Mutating a nanobody against a bacterial VOC domain-containing protein

The starting design was a nanobody that sat with its three complementarity-determining regions (CDRs) and part of its framework against a bacterial VOC domain-containing protein. All structures and binding effects described here were computed, and none was measured. Residues are numbered sequentially along each chain, without an antibody numbering scheme.

Target sequence: MKVIGIDHVQLAMPHGGEYEAREFFVDVLGMEEIRKPAHLAINGGCWFTSGNAHIHCGVEHDFMPAQRAHPALLVDDLPSLVTKLEENGYPFTPGKPLDGYRRGDVSDPFGNRIELMQKV

Starting nanobody: QVQLVESGGALVQPGGSLRLSCAASGFTDPIFSMRWYRQAPGKEREWVAGMFVANGRTSYEDSVKGRFTISRDDARNTVYLQMNSLKPEDTAVYYCNVISKRNYWGQGTQVTVSS

The predicted pose of the binder on its target:
Amino acid sequence: MKVIGIDHVQLAMPHGGEYEAREFFVDVLGMEEIRKPAHLAINGGCWFTSGNAHIHCGVEHDFMPAQRAHPALLVDDLPSLVTKLEENGYPFTPGKPLDGYRRGDVSDPFGNRIELMQKV
Amino acid sequence: QVQLVESGGALVQPGGSLRLSCAASGFTDPIFSMRWYRQAPGKEREWVAGMFVANGRTSYEDSVKGRFTISRDDARNTVYLQMNSLKPEDTAVYYCNVISKRNYWGQGTQVTVSS
């Protein structure tokens, strides 16, 4: 018996953040929003997918951005995405070297750490 | 040391207006969002309005849309809530909230809407 993968990663966001989450994850990162089941939609929040990546943004009443905990998302063209991020007001911080990858961090609209990686 | 100081709460008649202020000081980390919440007696604290600092975009809870306006004075590092067409159901303690490295809350200011 063993873990066979990650189904999704939950991120937190403050009340009223759904529009900003969509703008960031769909319009900037190129993910697609998928509909939450109706019984879960009453709590707010939104779900995003792209390939094997599944991000759930959930409303948290006493929201605080995660300082250490973060997802690492694989991207197909990190230099181009970095240009798009910076044009949309999301500064990118290059990460420490990791053989076989380009990588670094961006903050989502709520201050959560998001790592972006490209296999090279 | 981070401080959030609300002011402007008062007793006002239905249909009246108030402007709440929240003076923010002592922040050394980036501010991501500045927000207003309120809590009526016996109820949970609820979000009222928010502004995201990076793009200036504002958002509002449905019951206050068109009546309340959140704004910011960058020079004074102060966020405001302009409340117009006030109703008895707007009676609550109003809290300033700032999302930065941490989630910061003010002490609250009382708004009472009554004849």

In CDR1, Phe32 rested on target Phe110 and Gly111, while Arg35 lay against target Pro14 and hydrogen bonded to the backbone of target His15. In CDR2, Phe52 met target Glu20 and Phe110, and Arg57 met target Tyr19. CDR3 ran along the target loop from Phe63 to Gln67. From the framework, Trp47 covered target His15 and Gly16, and Arg45 formed a salt bridge with target Asp62. Each variant carried one binder mutation and was compared with the current lead, initially this design.

Phe32 to Thr, in CDR1, seemed to hurt predicted binding. The phenyl ring had lain across target Phe110 and Gly111, and the variant could not be placed on the target with confidence. A short, partly polar threonine probably could not cover the same surface. The starting design remained the lead.

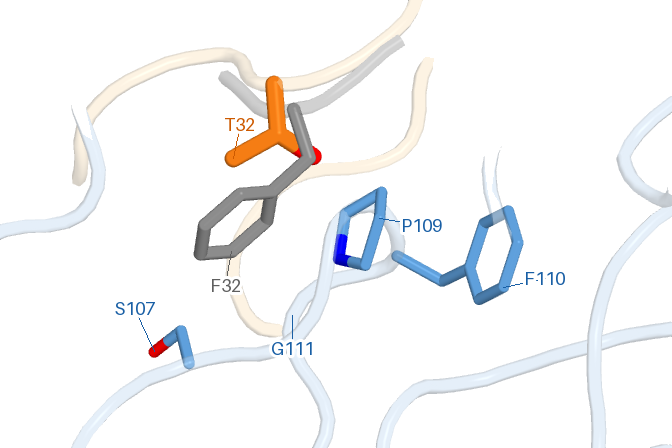
Phe32 to Thr, laid onto the earlier pose near target Ser107, Pro109, Phe110 and Gly111, with the old side chain gray, the new one orange and target residues blue. These views use one predicted model apiece and draw its polar contacts as dashes; the discussion ignores those that don't recur across predictions.

With Ser59 changed to Phe in CDR2, the binder was predicted to bind far better. Serine had only grazed target Gly16, whereas phenylalanine lay against Tyr19 and Glu20 on a target helix. An aromatic ring can bury both a tyrosine face and the methylene groups of a glutamate, which plausibly explained the gain. Elsewhere, Phe32 reached target Ser107, Arg35 hydrogen bonded to the backbone of target Gly16, and the Trp47 backbone bonded to target His15, although Phe52 left target Glu20. This variant became the current lead.

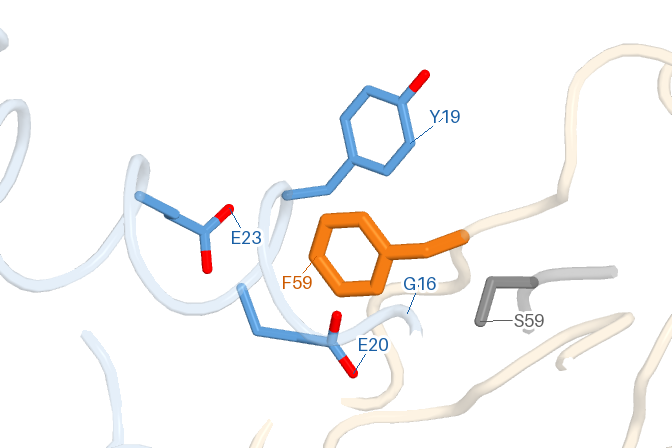
Ser59 to Phe, with target Gly16, Tyr19, Glu20 and Glu23.

Asn55 to Thr, also in CDR2, gave a far worse binder in the prediction. Asparagine had hydrogen bonded to the backbone of target Asn88, and no dependable pose emerged without it. Threonine can hydrogen bond too, but its shorter reach may have left that partner out of range. Asn55 was kept.

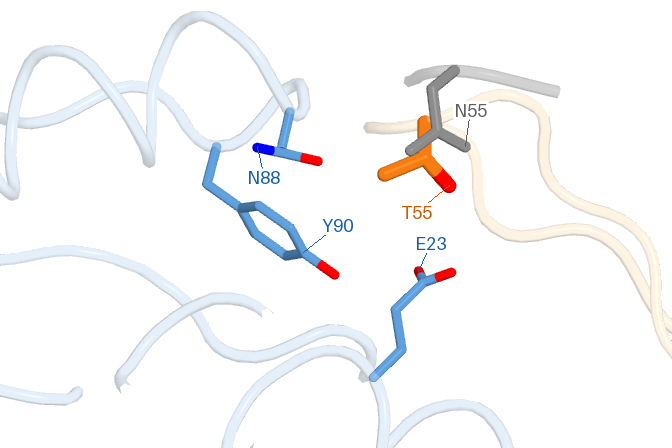
Asn55 to Thr, laid onto the earlier pose near target Glu23, Asn88 and Tyr90.

The Ile99 to Thr variant was expected to bind much less strongly. This CDR3 isoleucine had nestled among target Pro14, Phe63, Pro65 and Phe110, and the new complex was too uncertain to interpret. Threonine keeps the branched shape but is smaller and carries a hydroxyl, probably a poor match for such a nonpolar patch. The lead was unchanged.

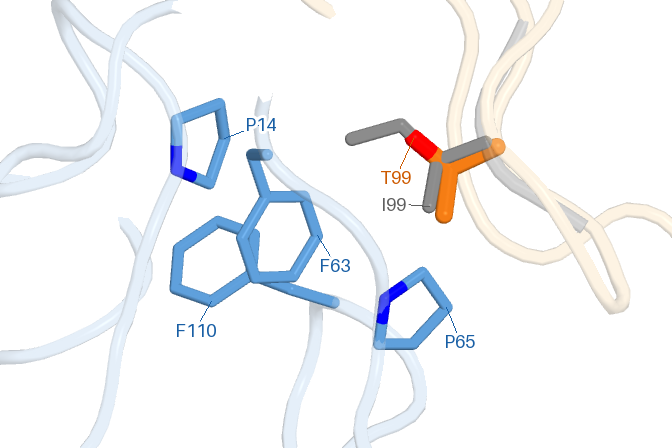
Ile99 to Thr, laid onto the earlier pose near target Pro14, Phe63, Pro65 and Phe110.

Ala54 to Tyr, in CDR2, appeared to harm modelled binding greatly and was dropped. The alanine methyl had sat against target Gly89, and the tyrosine variant found no reliable placement. Because glycine lacks a side chain, a partner can approach its backbone closely, and there may have been no room for a ring.

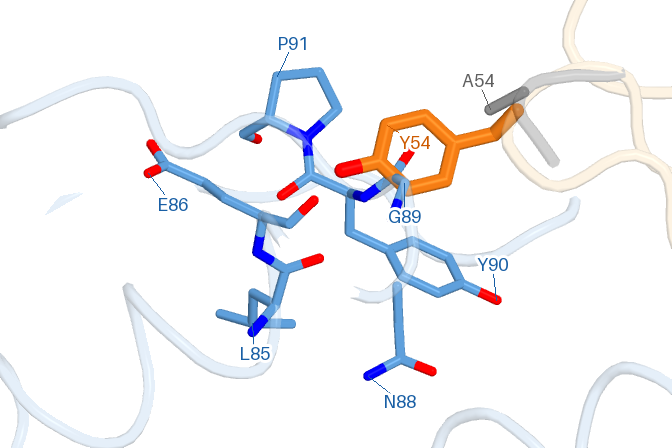
Ala54 to Tyr, laid onto the earlier pose near target Glu86, Asn88, Gly89 and Tyr90.

With Phe32 changed to Leu, the binder was computed to bind far worse. In the current lead the ring spanned target Ser107, Phe110 and Gly111, while with leucine the pose was uncertain. Since leucine is also hydrophobic, the result suggested that the breadth and flatness of the ring mattered. Phe32 stayed.

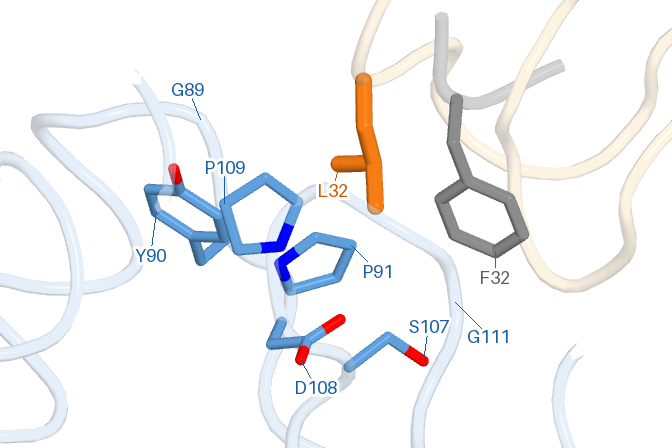
Leu in place of Phe32, with target Tyr90, Ser107, Asp108, Pro109 and Gly111.

Ser33 to Gln, in CDR1, made a much poorer predicted binder. Serine had only brushed target Glu20 and Pro109, yet its replacement left no trustworthy pose. A residue with little contact can still occupy a confined space, and glutamine may have been too long for this one. The lead kept its serine.

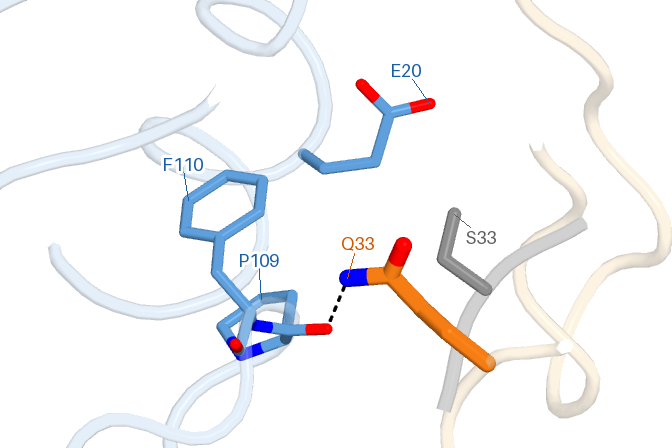
Ser33 to Gln, with target Glu20, Pro109 and Phe110.

The Ser100 to Val variant was predicted to bind far less strongly and was set aside. This CDR3 serine had made only glancing contact with target Pro65, so the contacts did not explain why the variant could not be positioned confidently. Valine might have altered the shape of the loop.

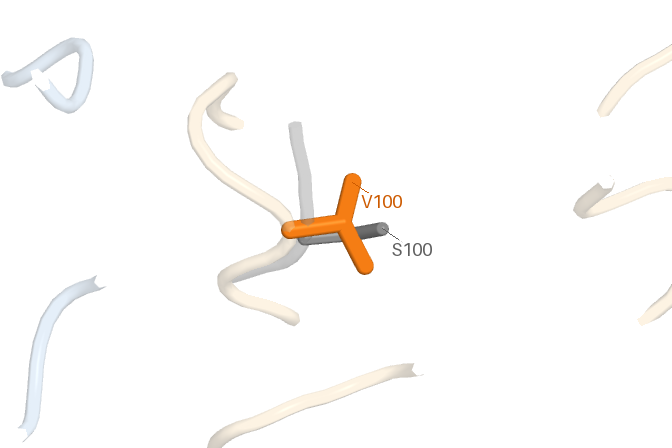
Ser100 to Val, laid onto the earlier pose, with no target residue close enough to be drawn.

Arg57 to Tyr, in CDR2, seemed to damage predicted binding severely. In the current lead, arginine lay along target Glu23 and formed a salt bridge with it. Tyrosine offers surface for packing but no positive charge, which may be why no convincing complex resulted. Arg57 was retained.

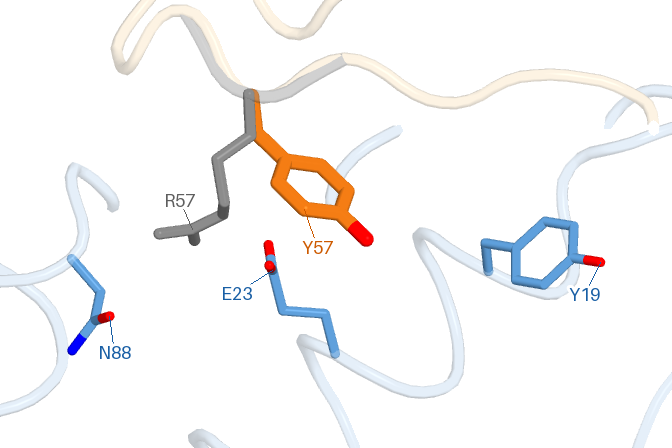
Arg57 to Tyr, laid onto the earlier pose near target Tyr19, Glu23 and Asn88.

With Phe32 changed to Lys, the binder was expected to bind far worse, and the mutation was not kept. No secure pose replaced the one that had held the ring against target Ser107, Phe110 and Gly111. Lysine is flexible and charged, and like threonine and leucine it lacks the flat face that this surface appeared to prefer.

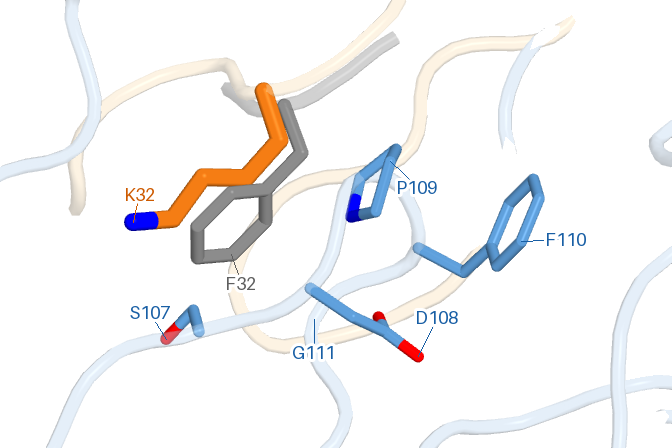
Phe32 to Lys, with target Ser107, Asp108, Pro109, Phe110 and Gly111.

Arg57 to Ser yielded a far weaker binder in the model and was discarded. Serine could supply neither the reach nor the charge that arginine had offered target Glu23, and the pose became unreliable. With both a large and a small neutral residue faring badly, the salt bridge looked like the important feature.

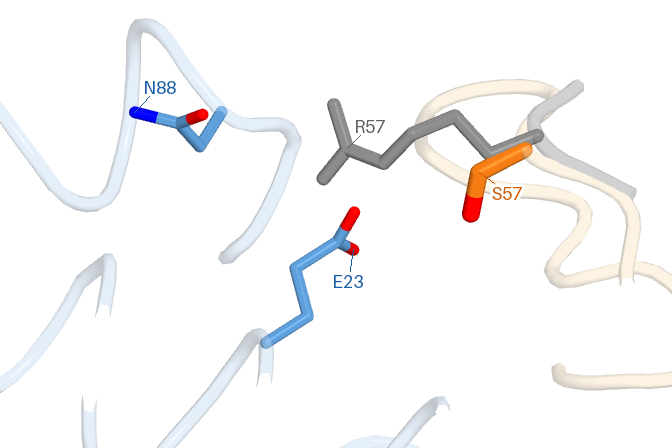
Arg57 to Ser, laid onto the earlier pose near target Glu23 and Asn88.

The Ser33 to Thr variant was predicted to bind more strongly. Threonine kept the light contact with target Glu20 and Pro109 and also brushed target Phe110, while binder Phe52 gained contact with target Gly89. Adding a methyl while keeping the hydroxyl perhaps filled a small gap without the crowding suspected for glutamine. This variant, carrying Thr33 and Phe59, became the current lead.

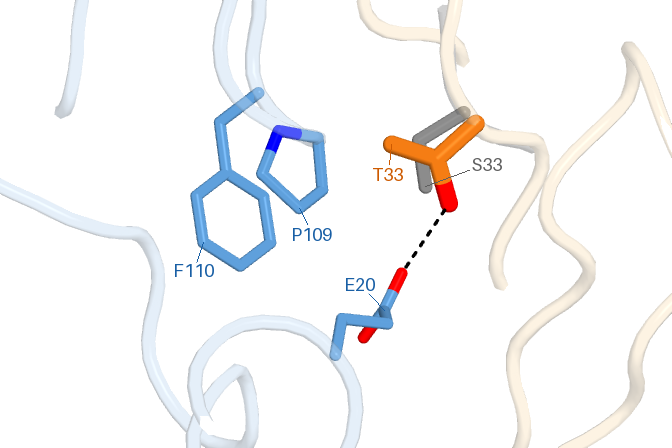
Ser33 to Thr, with target Glu20, Pro109 and Phe110.

Asn103 to Val, in CDR3, appeared very harmful to computed binding. Asparagine had hydrogen bonded to the backbone of target Phe63, which a valine side chain cannot do. The variant had no well-defined pose, possibly because this bond had helped anchor the loop. The lead stood.

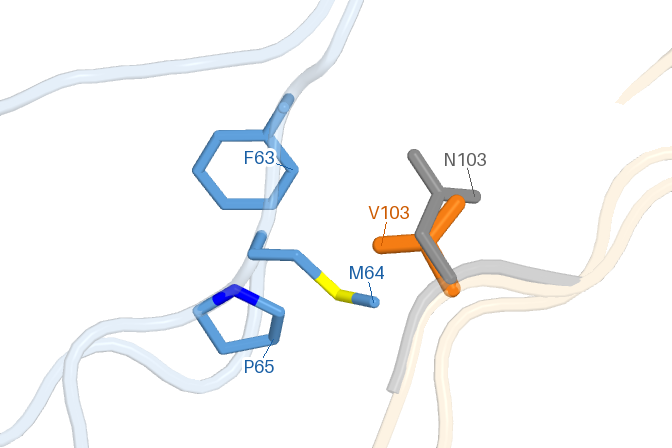
Asn103 to Val, laid onto the earlier pose near target Phe63, Met64 and Pro65.

With Asn103 changed to Asp, the binder was again predicted to bind far worse, and asparagine stayed. The pose was doubtful even though aspartate is nearly the same shape. It cannot normally donate a hydrogen bond, however, so both substitutions were consistent with the backbone carbonyl of target Phe63 needing a donor.

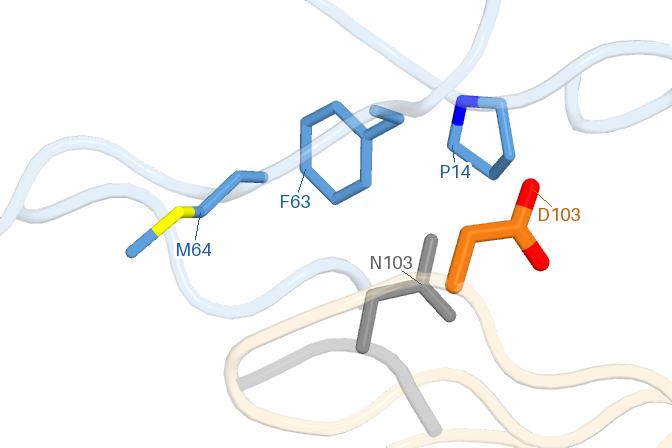
Asn103 to Asp, with target Pro14, Phe63 and Met64.

Phe59 to Ser, a return to the starting residue, gave a much worse predicted binder. The ring had covered target Tyr19, Glu20 and Glu23, whereas serine merely skimmed target Gly16, and the nanobody shifted. Arg35 lost its hydrogen bonds to the backbone of target His15 and Gly16 and its salt bridge with target Glu20. Phe52 moved onto target Glu20 and Phe110, and Arg57 onto target Tyr19, as in the starting design. Phe59 thus appeared to set the orientation of the whole binder, and it was kept.

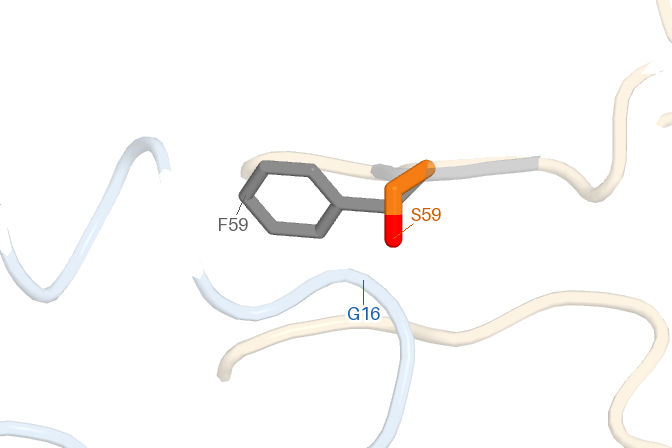
Phe59 to Ser near target Gly16, with the old binder laid onto the new pose.

The Thr33 to Trp variant was computed to bind far less strongly. Threonine had fitted lightly among target Glu20, Pro109 and Phe110, and tryptophan left the placement unresolved. Together with the glutamine result, this pointed to a space that admitted only small residues. Thr33 remained.

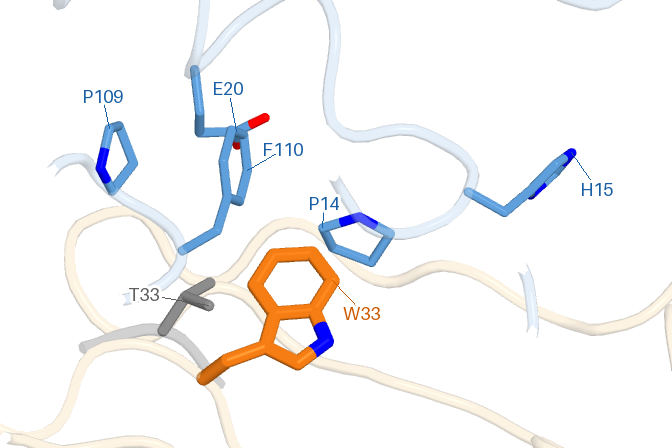
Thr33 to Trp, with target Pro14, His15, Glu20, Pro109 and Phe110.

Ile99 to Val seemed to weaken predicted binding sharply and was not adopted. Isoleucine had pressed against target Pro14, Phe63 and Pro65, and removing just one carbon left no credible pose. Valine is nonpolar, so the earlier threonine result probably reflected lost volume as well as any cost of the hydroxyl.

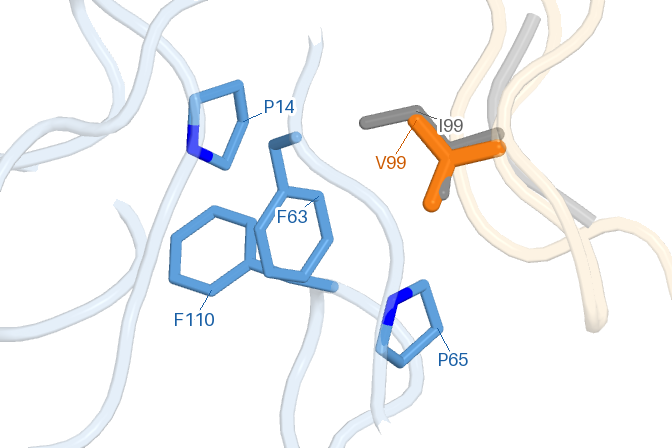
Ile99 to Val, with target Pro14, Phe63, Pro65 and Phe110.

With Phe52 changed to Tyr in CDR2, the binder was modelled as binding far worse. Phenylalanine had rested on target Gly89, Tyr90 and Pro109. Tyrosine kept Pro109 but otherwise lay against target Ser107 and Gly111, and binder Arg102 lost contact with target Met64. The added hydroxyl may have made the ring too long for its former site. The lead did not change.

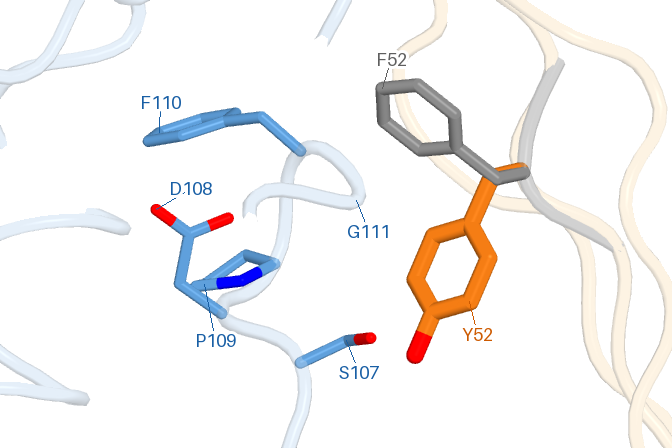
Phe52 to Tyr near target Ser107, Pro109, Phe110 and Gly111, with the old binder laid onto the new pose.

Phe52 to Asn produced a better binder in the prediction. Asparagine exchanged the ring's packing for a hydrogen bond to target Tyr90. Meanwhile, framework Tyr37 came to rest on target His15, and Arg57 gained a hydrogen bond to target Asn88. A compact polar residue apparently suited this position better than either ring, perhaps by letting the binder settle closer. This variant became the current lead.

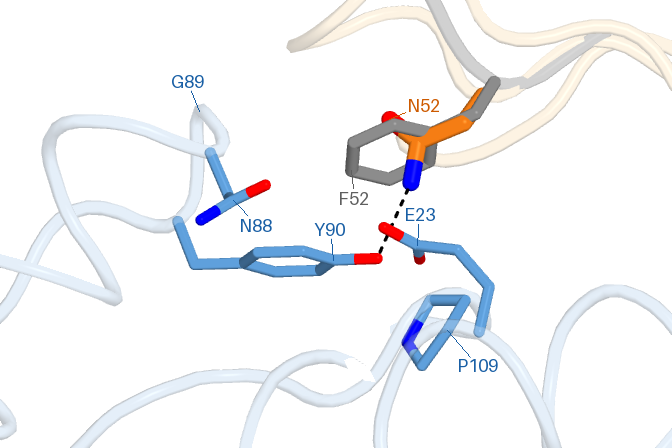
Phe52 to Asn, with target Glu23, Asn88, Gly89, Tyr90 and Pro109.

The best design overall combined Ser33 to Thr, Phe52 to Asn and Ser59 to Phe. It was predicted to bind far better than the starting design, and its interface was modelled with confidence. In that complex, Thr33 hydrogen bonded to target Glu20, and the binder's framework Asp62 to target Tyr19.

Final nanobody: QVQLVESGGALVQPGGSLRLSCAASGFTDPIFTMRWYRQAPGKEREWVAGMNVANGRTFYEDSVKGRFTISRDDARNTVYLQMNSLKPEDTAVYYCNVISKRNYWGQGTQVTVSS

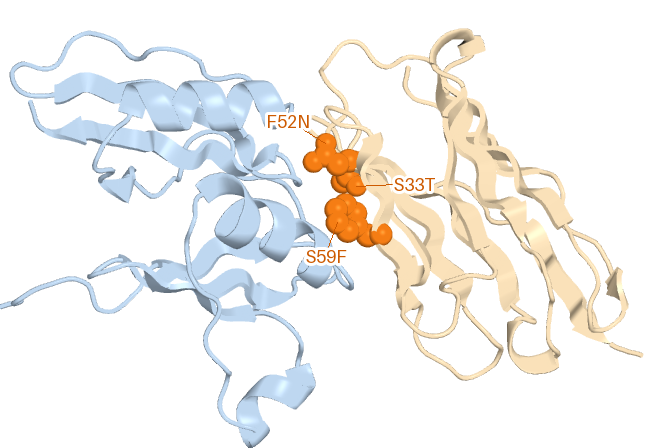
The whole final complex, with the target pale blue, the binder pale orange and the side chains that differ from the start as orange spheres.

For this target, the predictions favored a binder with phenylalanine at position 59 against the target helix bearing Tyr19 and Glu20, another at 32 over target Phe110 and Gly111, and isoleucine at 99 filling the patch formed by target Pro14, Phe63 and Pro65. Around this packing they favored arginine at 57 to pair with target Glu23, and asparagines at 52, 55 and 103 to hydrogen bond with target Tyr90 and the backbones of target Asn88 and Phe63. Arg35, Tyr37 and Trp47 held the target loop around His15, although their roles were not tested by mutation.

Small residues were preferred elsewhere, with threonine at 33, alanine at 54 and serine at 100. The changes to avoid, by these predictions, were bulky side chains at 33 or 54, tyrosine at 52, valine at 100, loss of the ring at 32 or 59, and loss of the charge at 57. Even close substitutes fared badly at 55, 99 and 103, where the target appeared to need an exact reach, volume or hydrogen bond donor.